A tryptophan, set on a helix among acidic residues, was the most distinctive feature of the site studied on a STAS/SEC14 domain-containing protein from Hymenobacteraceae. The binder was a nanobody (VHH).

Target sequence: MNNKWEVCSAHSNISLEYVSEQDWFYVKWSGHIHPDDVVAAATKFLELQQEKRCPKLLNDKSEVTGEWEEANDWLEYEWMPQVEKLGLQYLALVLSRDMHDLSTAQNLQRRVSNLCQVGLFNDVPSAQEWLSSFAVPKQR

Starting nanobody: QLQLVESGGGLVQAGGSLRLSCTASGSYTFMGWFRQGPGKEREFVAVIIARNGRTYYVDSVKGRFTISRDNAKNTLYLQMNSLKSEDTAVYYCAALADTPDAKLYWGKGTRVTVSS

In silico complex, binder last:
Amino acid sequence: MNNKWEVCSAHSNISLEYVSEQDWFYVKWSGHIHPDDVVAAATKFLELQQEKRCPKLLNDKSEVTGEWEEANDWLEYEWMPQVEKLGLQYLALVLSRDMHDLSTAQNLQRRVSNLCQVGLFNDVPSAQEWLSSFAVPKQR
Amino acid sequence: QLQLVESGGGLVQAGGSLRLSCTASGSYTFMGWFRQGPGKEREFVAVIIARNGRTYYVDSVKGRFTISRDNAKNTLYLQMNSLKSEDTAVYYCAALADTPDAKLYWGKGTRVTVSS
Repeated sequence: MNNKWEVCSAHSNISLEYVSEQDWFYVKWSGHIHPDDVVAAATKFLELQQEKRCPKLLNDKSEVTGEWEEANDWLEYEWMPQVEKLGLQYLALVLSRDMHDLSTAQNLQRRVSNLCQVGLFNDVPSAQEWLSSFAVPKQR
Repeated sequence: QLQLVESGGGLVQAGGSLRLSCTASGSYTFMGWFRQGPGKEREFVAVIIARNGRTYYVDSVKGRFTISRDNAKNTLYLQMNSLKSEDTAVYYCAALADTPDAKLYWGKGTRVTVSS
């Protein structure tokens, strides 16, 4: 069964993996990221979520550069309500070391906290531990 | 419920242009174009947002493709210029229905073949 997908460009690669043992998606970003890359990957997740209905998303931007805050309006208004209806409850954001990434992540967290619990982390292990602390039955 | 009917595909020489159309039977939060090339997974191409009309594109088509809409006809367009052989694919219209179930609807697809 295919549990891994990619969204590629000349300057970025985004991998999406359904981790069946944990019942979460692991999304890892590489390269230099623009707002359109965020929309492309988030739309791919929305497509996959139609069937997976996964309650948890680990969003790993620990190794990227770029500025994508413009995508937060789309994520707040168009994406988050839809993926929440499809079962998403916990979103872990793993930050890069870029100061703009922290500001962008905090902005998103404020915008969508009424729909989804959003945690911010400096590394993947901490995000994994946080996500594992929630016992959530998979919604169909 | 939401029906999407694409048209406009065909055979075109590299460097040429095509315009795709997609008519939706109902309301949506966003509509867009996706494509599936030979041996590849279906990929995002472009989307337009119903609320504010903003557009987003996959990097490989920026500057060459333009998504637009005619709200009176509930029709989405994709103007494809400077076509390349790697643009060869079945192009699908997709819409996220403006409904509580967040259902993503797909058209049947229209084939675009770019010959070198």

Numbering was sequential along each chain and followed no antibody scheme. The tryptophan, target W74, initially lay against binder I49 and Y56. Each variant was compared with the parent sequence, the best design up to that point. All structures and shifts in binding were computational predictions, and none was checked by experiment.

## Variant 1

The Y56→R edit underperformed badly in silico. The binder's tyrosine had rested against target D36, V39 and W74, whereas the arginine variant could not be placed reliably. A flexible, charged chain was probably a poor substitute for a ring on this partly nonpolar patch.

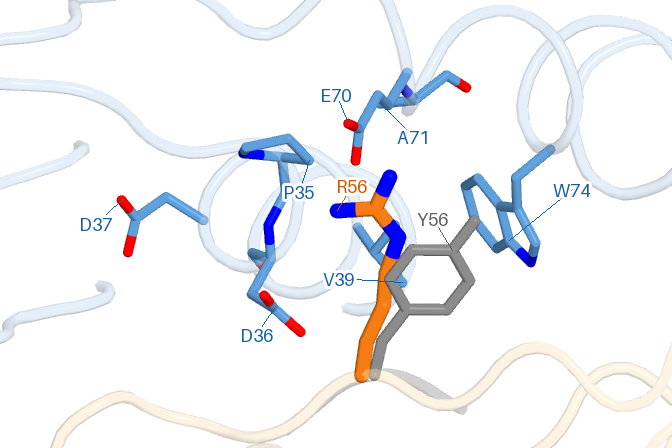
Y56→R laid onto the parent pose near target D36, V39 and W74, with the old side chain gray, the new one orange and target residues blue. Here and below, any dashes link polar atoms that lie close in one sampled model; the text follows the consensus of the predictions, so the two can differ.

## Variant 2

Together, I49→N and Y56→H made binding far less likely, by the model. Binder I49 had touched target W74 and E78, so both edits put more polar groups where side chains had met the tryptophan. No dependable complex emerged, and the effects of the two edits could not be separated.

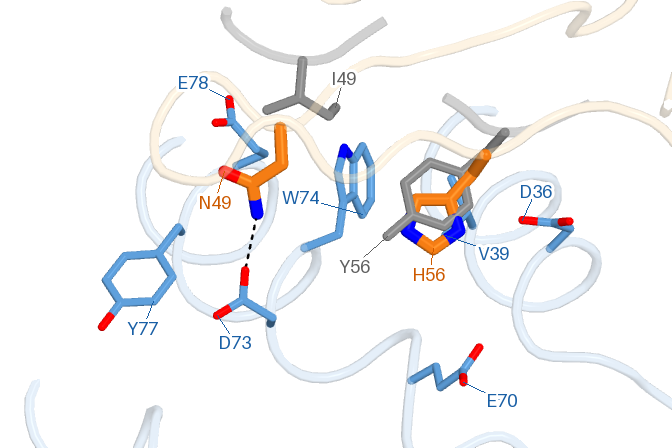
I49→N and Y56→H with target D36, V39, W74 and E78.

## Variant 3

With Y56→M, the nanobody underperformed the parent sequence in silico. Methionine kept target V39 but exchanged D36 and W74 for P35, E70 and A71. Binder I49 and A50 gained contacts, while F30 left target L46 and R51 lost its salt bridges to target D73 and E78. Those losses may have outweighed the gains.

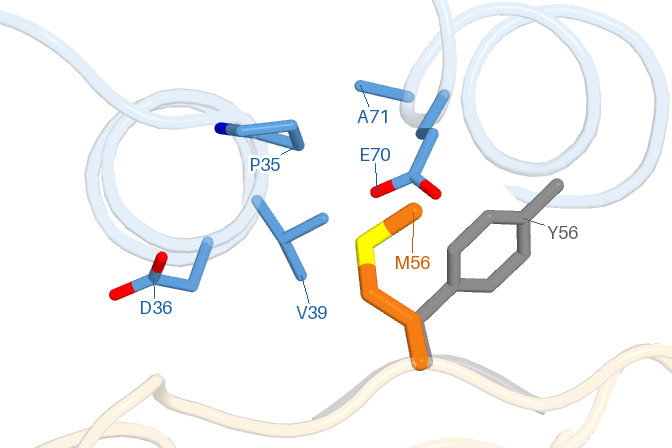
Y56→M near target P35, V39, E70 and A71, with the old binder laid onto the new pose.

## Variant 4

P100→E outperformed the parent sequence in silico and was carried forward. Both proline and glutamate only grazed target K85. Elsewhere, binder F30 gained target T43, and binder Y56 lost target W74. The contacts did not explain the improvement, although longer-range attraction between glutamate and lysine was plausible.

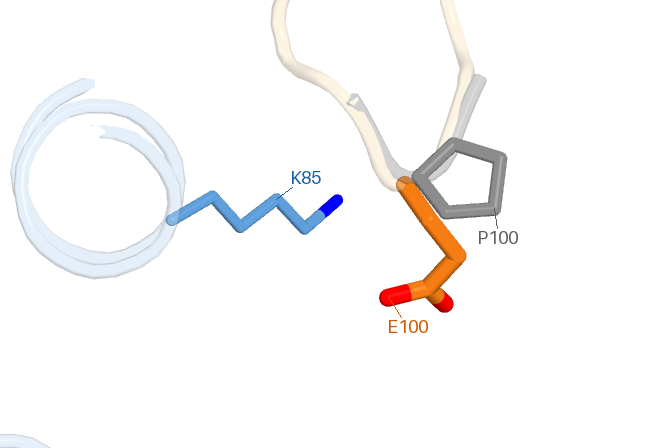
P100→E beside target K85.

## Variant 5

The pair A102→Q and L104→Y left the nanobody much less likely to bind, by the model. A102 had nestled against target Q82, K85 and L86, and L104 against target E47 and Q50, and each had formed a backbone hydrogen bond to Q50. The variant had no trustworthy pose. Crowding at the small alanine position was one possible cause, but neither edit was tested alone.

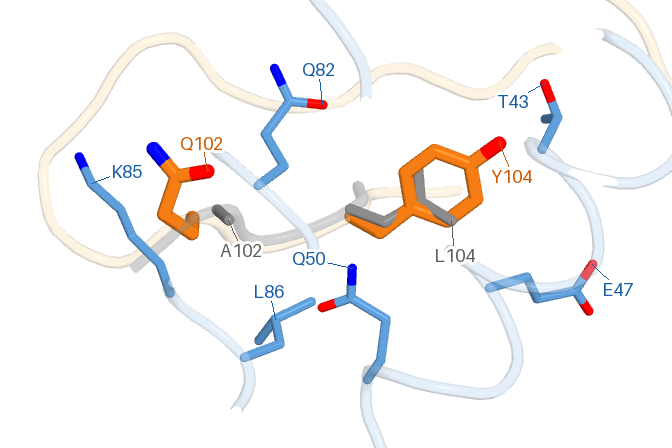
A102→Q and L104→Y among target E47, Q50, Q82, K85 and L86.

## Variant 6

The pair L96→F and L104→F made the nanobody more likely to bind, by the model, and both edits were kept. F96 retained target L46 and Q82. F104 gave up the backbone hydrogen bond to target Q50 but spread across T43 and L46 as well as E47 and Q50. Binder D98 gained a salt bridge to target K85, and binder F30 traded target T43 for E78. The broader rings probably covered the nonpolar surface around L46 more fully.

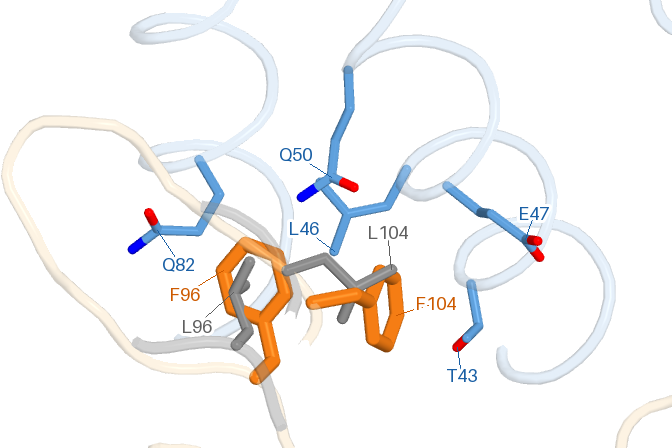
L96→F and L104→F with target T43, L46, E47, Q50 and Q82.

## Variant 7

F104→R underperformed by a wide margin in silico. Arginine touched only target E47, without forming a salt bridge, and binder R42 lost its own bridge to that glutamate. A new hydrogen bond from binder N52 to target D73 apparently could not compensate.

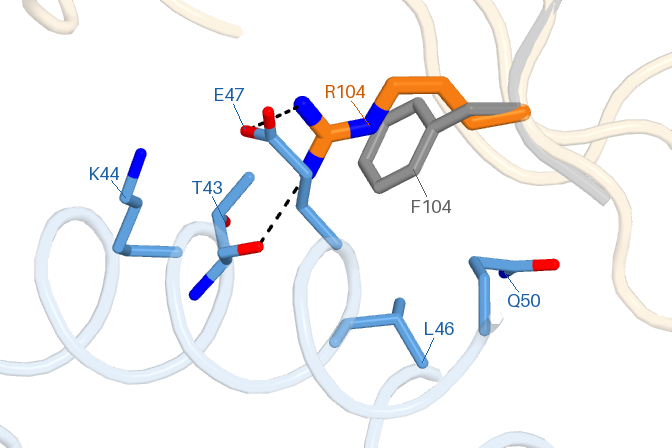
F104→R near target T43, L46, E47 and Q50.

## Variant 8

After the reversion F104→L, binding was far less likely, by the model. Leucine recovered the backbone hydrogen bond to target Q50 but did not reach T43, L46 or E47. Salt bridges from binder R51 to target E78 and from binder D98 to target K85 also disappeared. In this parent sequence, the ring seemed to steady the wider interface.

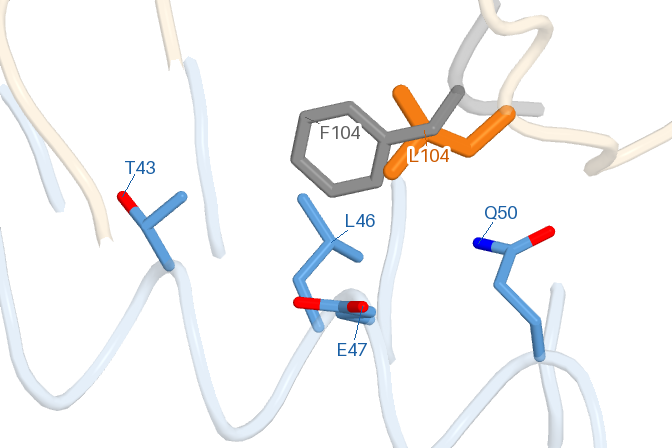
F104→L alongside target T43, L46, E47 and Q50.

## Variant 9

The reversion F96→L strongly underperformed in silico. Leucine held target Q82 but lost L46, and the bridge from binder D98 to target K85 again broke. Taken with variant 8, this suggested that both phenylalanines contributed, perhaps by meeting over target L46.

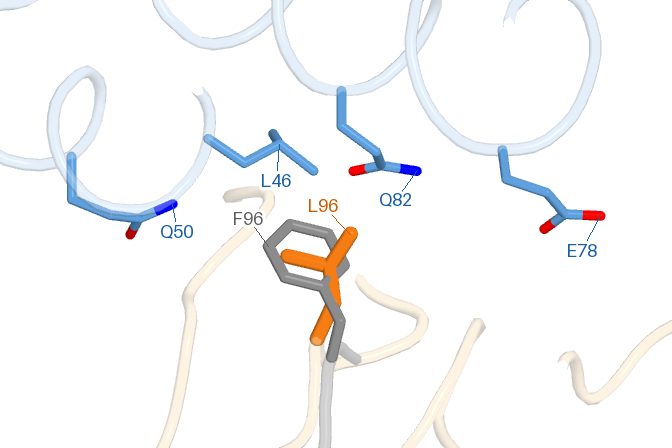
F96→L with target L46, Q50, E78 and Q82.

## Variant 10

K103→R performed about as well as the parent sequence in silico and was not adopted. Either side chain merely brushed target Q50, and binder F30 lost its contact with target E78. Swapping one positive residue for another so loosely engaged evidently mattered little.

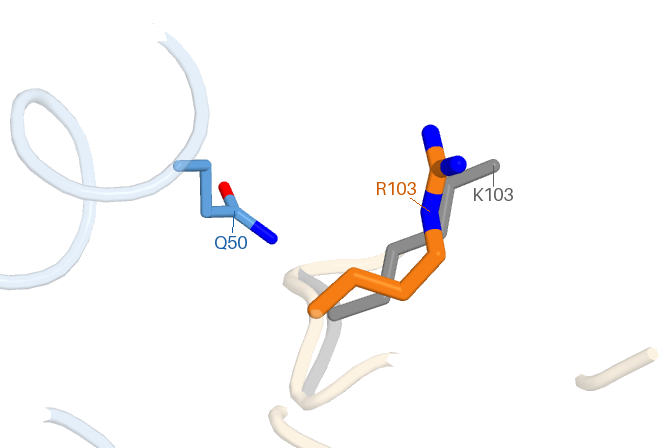
K103→R beside target Q50.

## Variant 11

Combining R51→I with D98→N made binding much less likely, by the model. Isoleucine stayed against target Y77 but could not replace the salt bridges to D73 and E78. Asparagine lost the hydrogen bond to target Q82 and the bridge to K85, and binder F30 and Y57 also shed contacts. Removing complementary charges was the likely cause, though each edit's share was unknown.

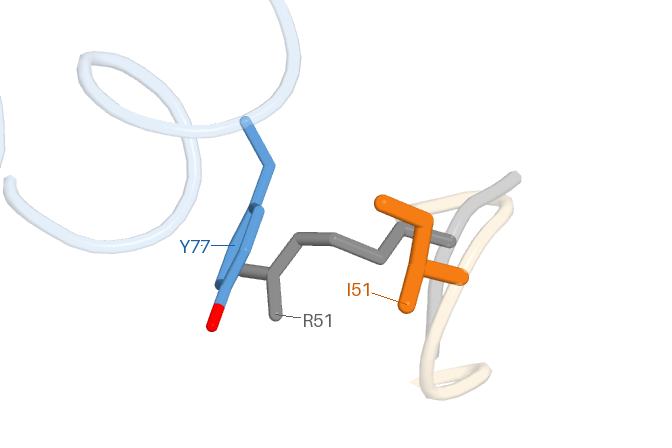
R51→I near target Y77, with the old binder laid onto the new pose.

## Variant 12

The variant carrying F30→M and F96→V underperformed severely in silico. M30 kept target W74 but lost L46 and E78, while V96 kept target Q82 and also lost L46. Binder D98, T99 and A102 gave up interactions with target K85 or L86. Removing two rings at once may have left L46 poorly covered.

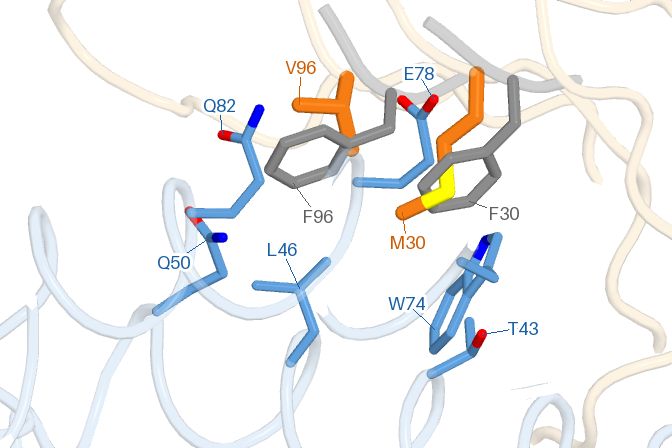
F30→M and F96→V around target L46, W74, E78 and Q82.

## Variant 13

F30→Y was far less likely to bind than the parent sequence, by the model. Tyrosine retained target L46 but lost W74 and E78. A backbone hydrogen bond formed between binder F104 and target Q50, while another broke between binder T99 and target K85. The added hydroxyl perhaps lacked room or a polar partner.

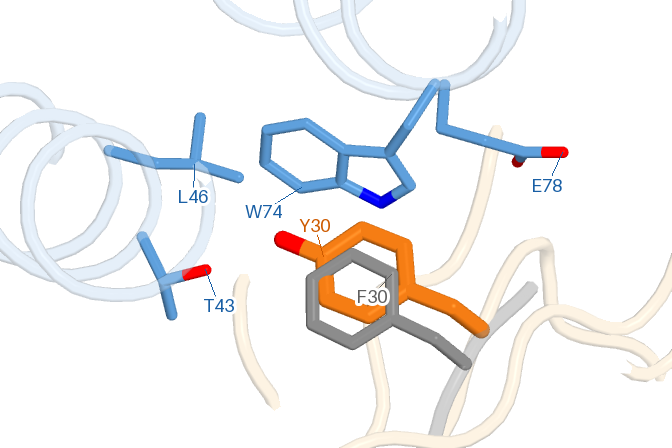
F30→Y with target T43, L46, W74 and E78.

## Variant 14

In silico, T29→I outperformed the parent sequence, and the edit was retained. Threonine had made no stable target contact, whereas isoleucine lay against target E78 and Q82, presumably along the nonpolar stems of their side chains. The backbone hydrogen bond to target Q50 passed from binder A102 to F104.

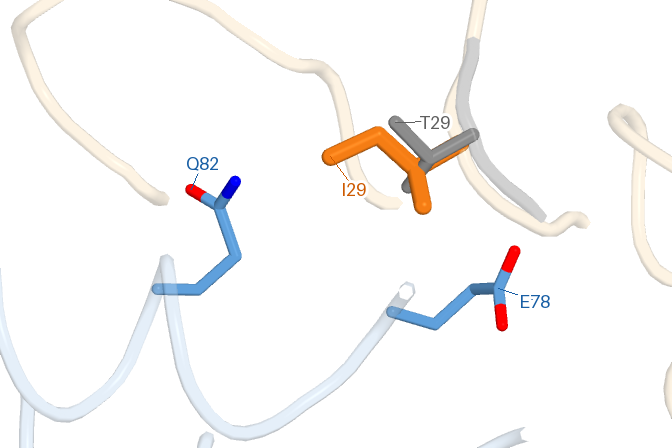
T29→I next to target E78 and Q82.

## Variant 15

R51→F made binding less likely, by the model. The ring settled against target W74 and E78, replacing arginine's contact with Y77 and its salt bridges to D73 and E78. Binder F34 and F104 lost target T43, and binder I49 lost target E78. This acidic patch appeared to prefer a countercharge to extra aromatic surface.

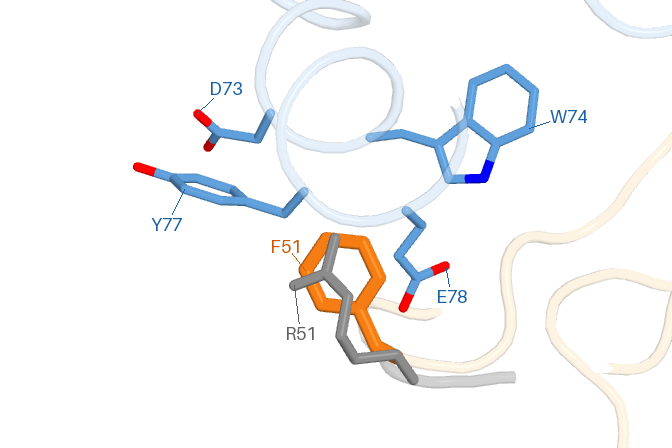
R51→F among target D73, W74, Y77 and E78.

## Variant 16

With T99→S and F104→L, the nanobody was about as likely to bind, by the model, and the parent sequence was kept. Serine lost the backbone hydrogen bond to target K85, and leucine only skimmed target E47 and Q50. Binder D98 lost its bonds to target Q82 and K85, while binder A102 regained its backbone bond to target Q50. The contacts did not explain the contrast with variant 8, although binder I29 or S99 may have cushioned the loss of the ring.

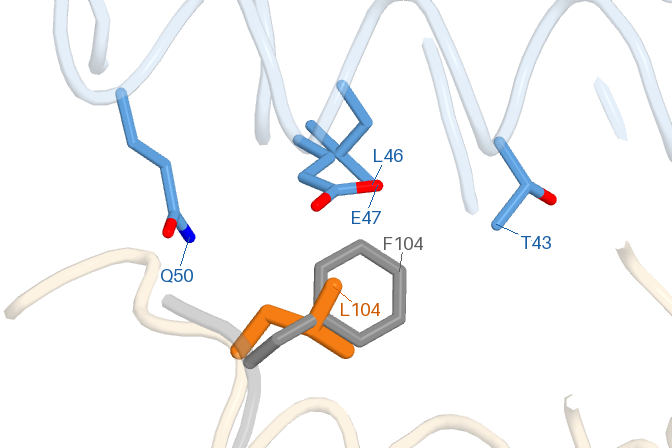
F104→L near target T43, L46, E47 and Q50.

## The final design

The best design was variant 14, which carried T29→I, L96→F, P100→E and L104→F. It far outperformed the starting nanobody in silico, and its interface was predicted with confidence.

Final sequence: QLQLVESGGGLVQAGGSLRLSCTASGSYIFMGWFRQGPGKEREFVAVIIARNGRTYYVDSVKGRFTISRDNAKNTLYLQMNSLKSEDTAVYYCAAFADTEDAKFYWGKGTRVTVSS

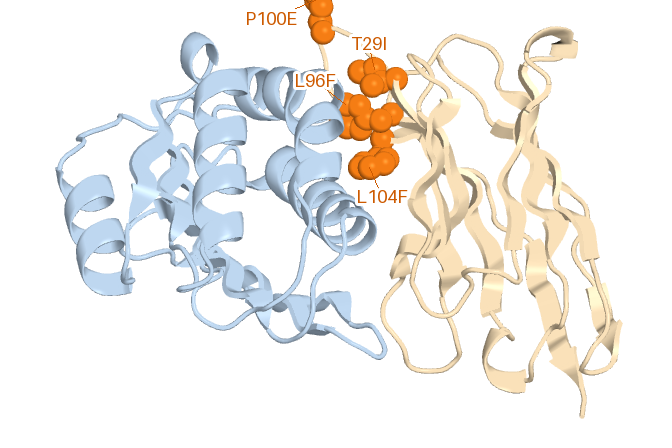
The whole final complex, with the target pale blue, the binder pale orange and side chains that differ from the start as orange spheres.

The predictions favored a nonpolar core around target L46, built from phenylalanines at binder positions 30, 96 and 104, although the need for F104 depended on the surrounding sequence. They also favored isoleucine at binder position 29, against target E78 and Q82, and tyrosine at position 56, against target P35, D36 and V39. Around this core, the preferred design paired opposite charges: binder R51 with target D73 and E78, and binder D98 with target K85. Bridges from binder R42 to target E47 and from binder K62 to target D36 were present but never tested directly, and binder E100 helped without a close contact.

The predictions disfavored tyrosine at binder position 30, leucine in place of F96, arginine at 56 or 104, methionine at 56, and loss of the positive charge at 51. By the model, this target was best served by close nonpolar packing on its helices, with the surrounding salt bridges left intact.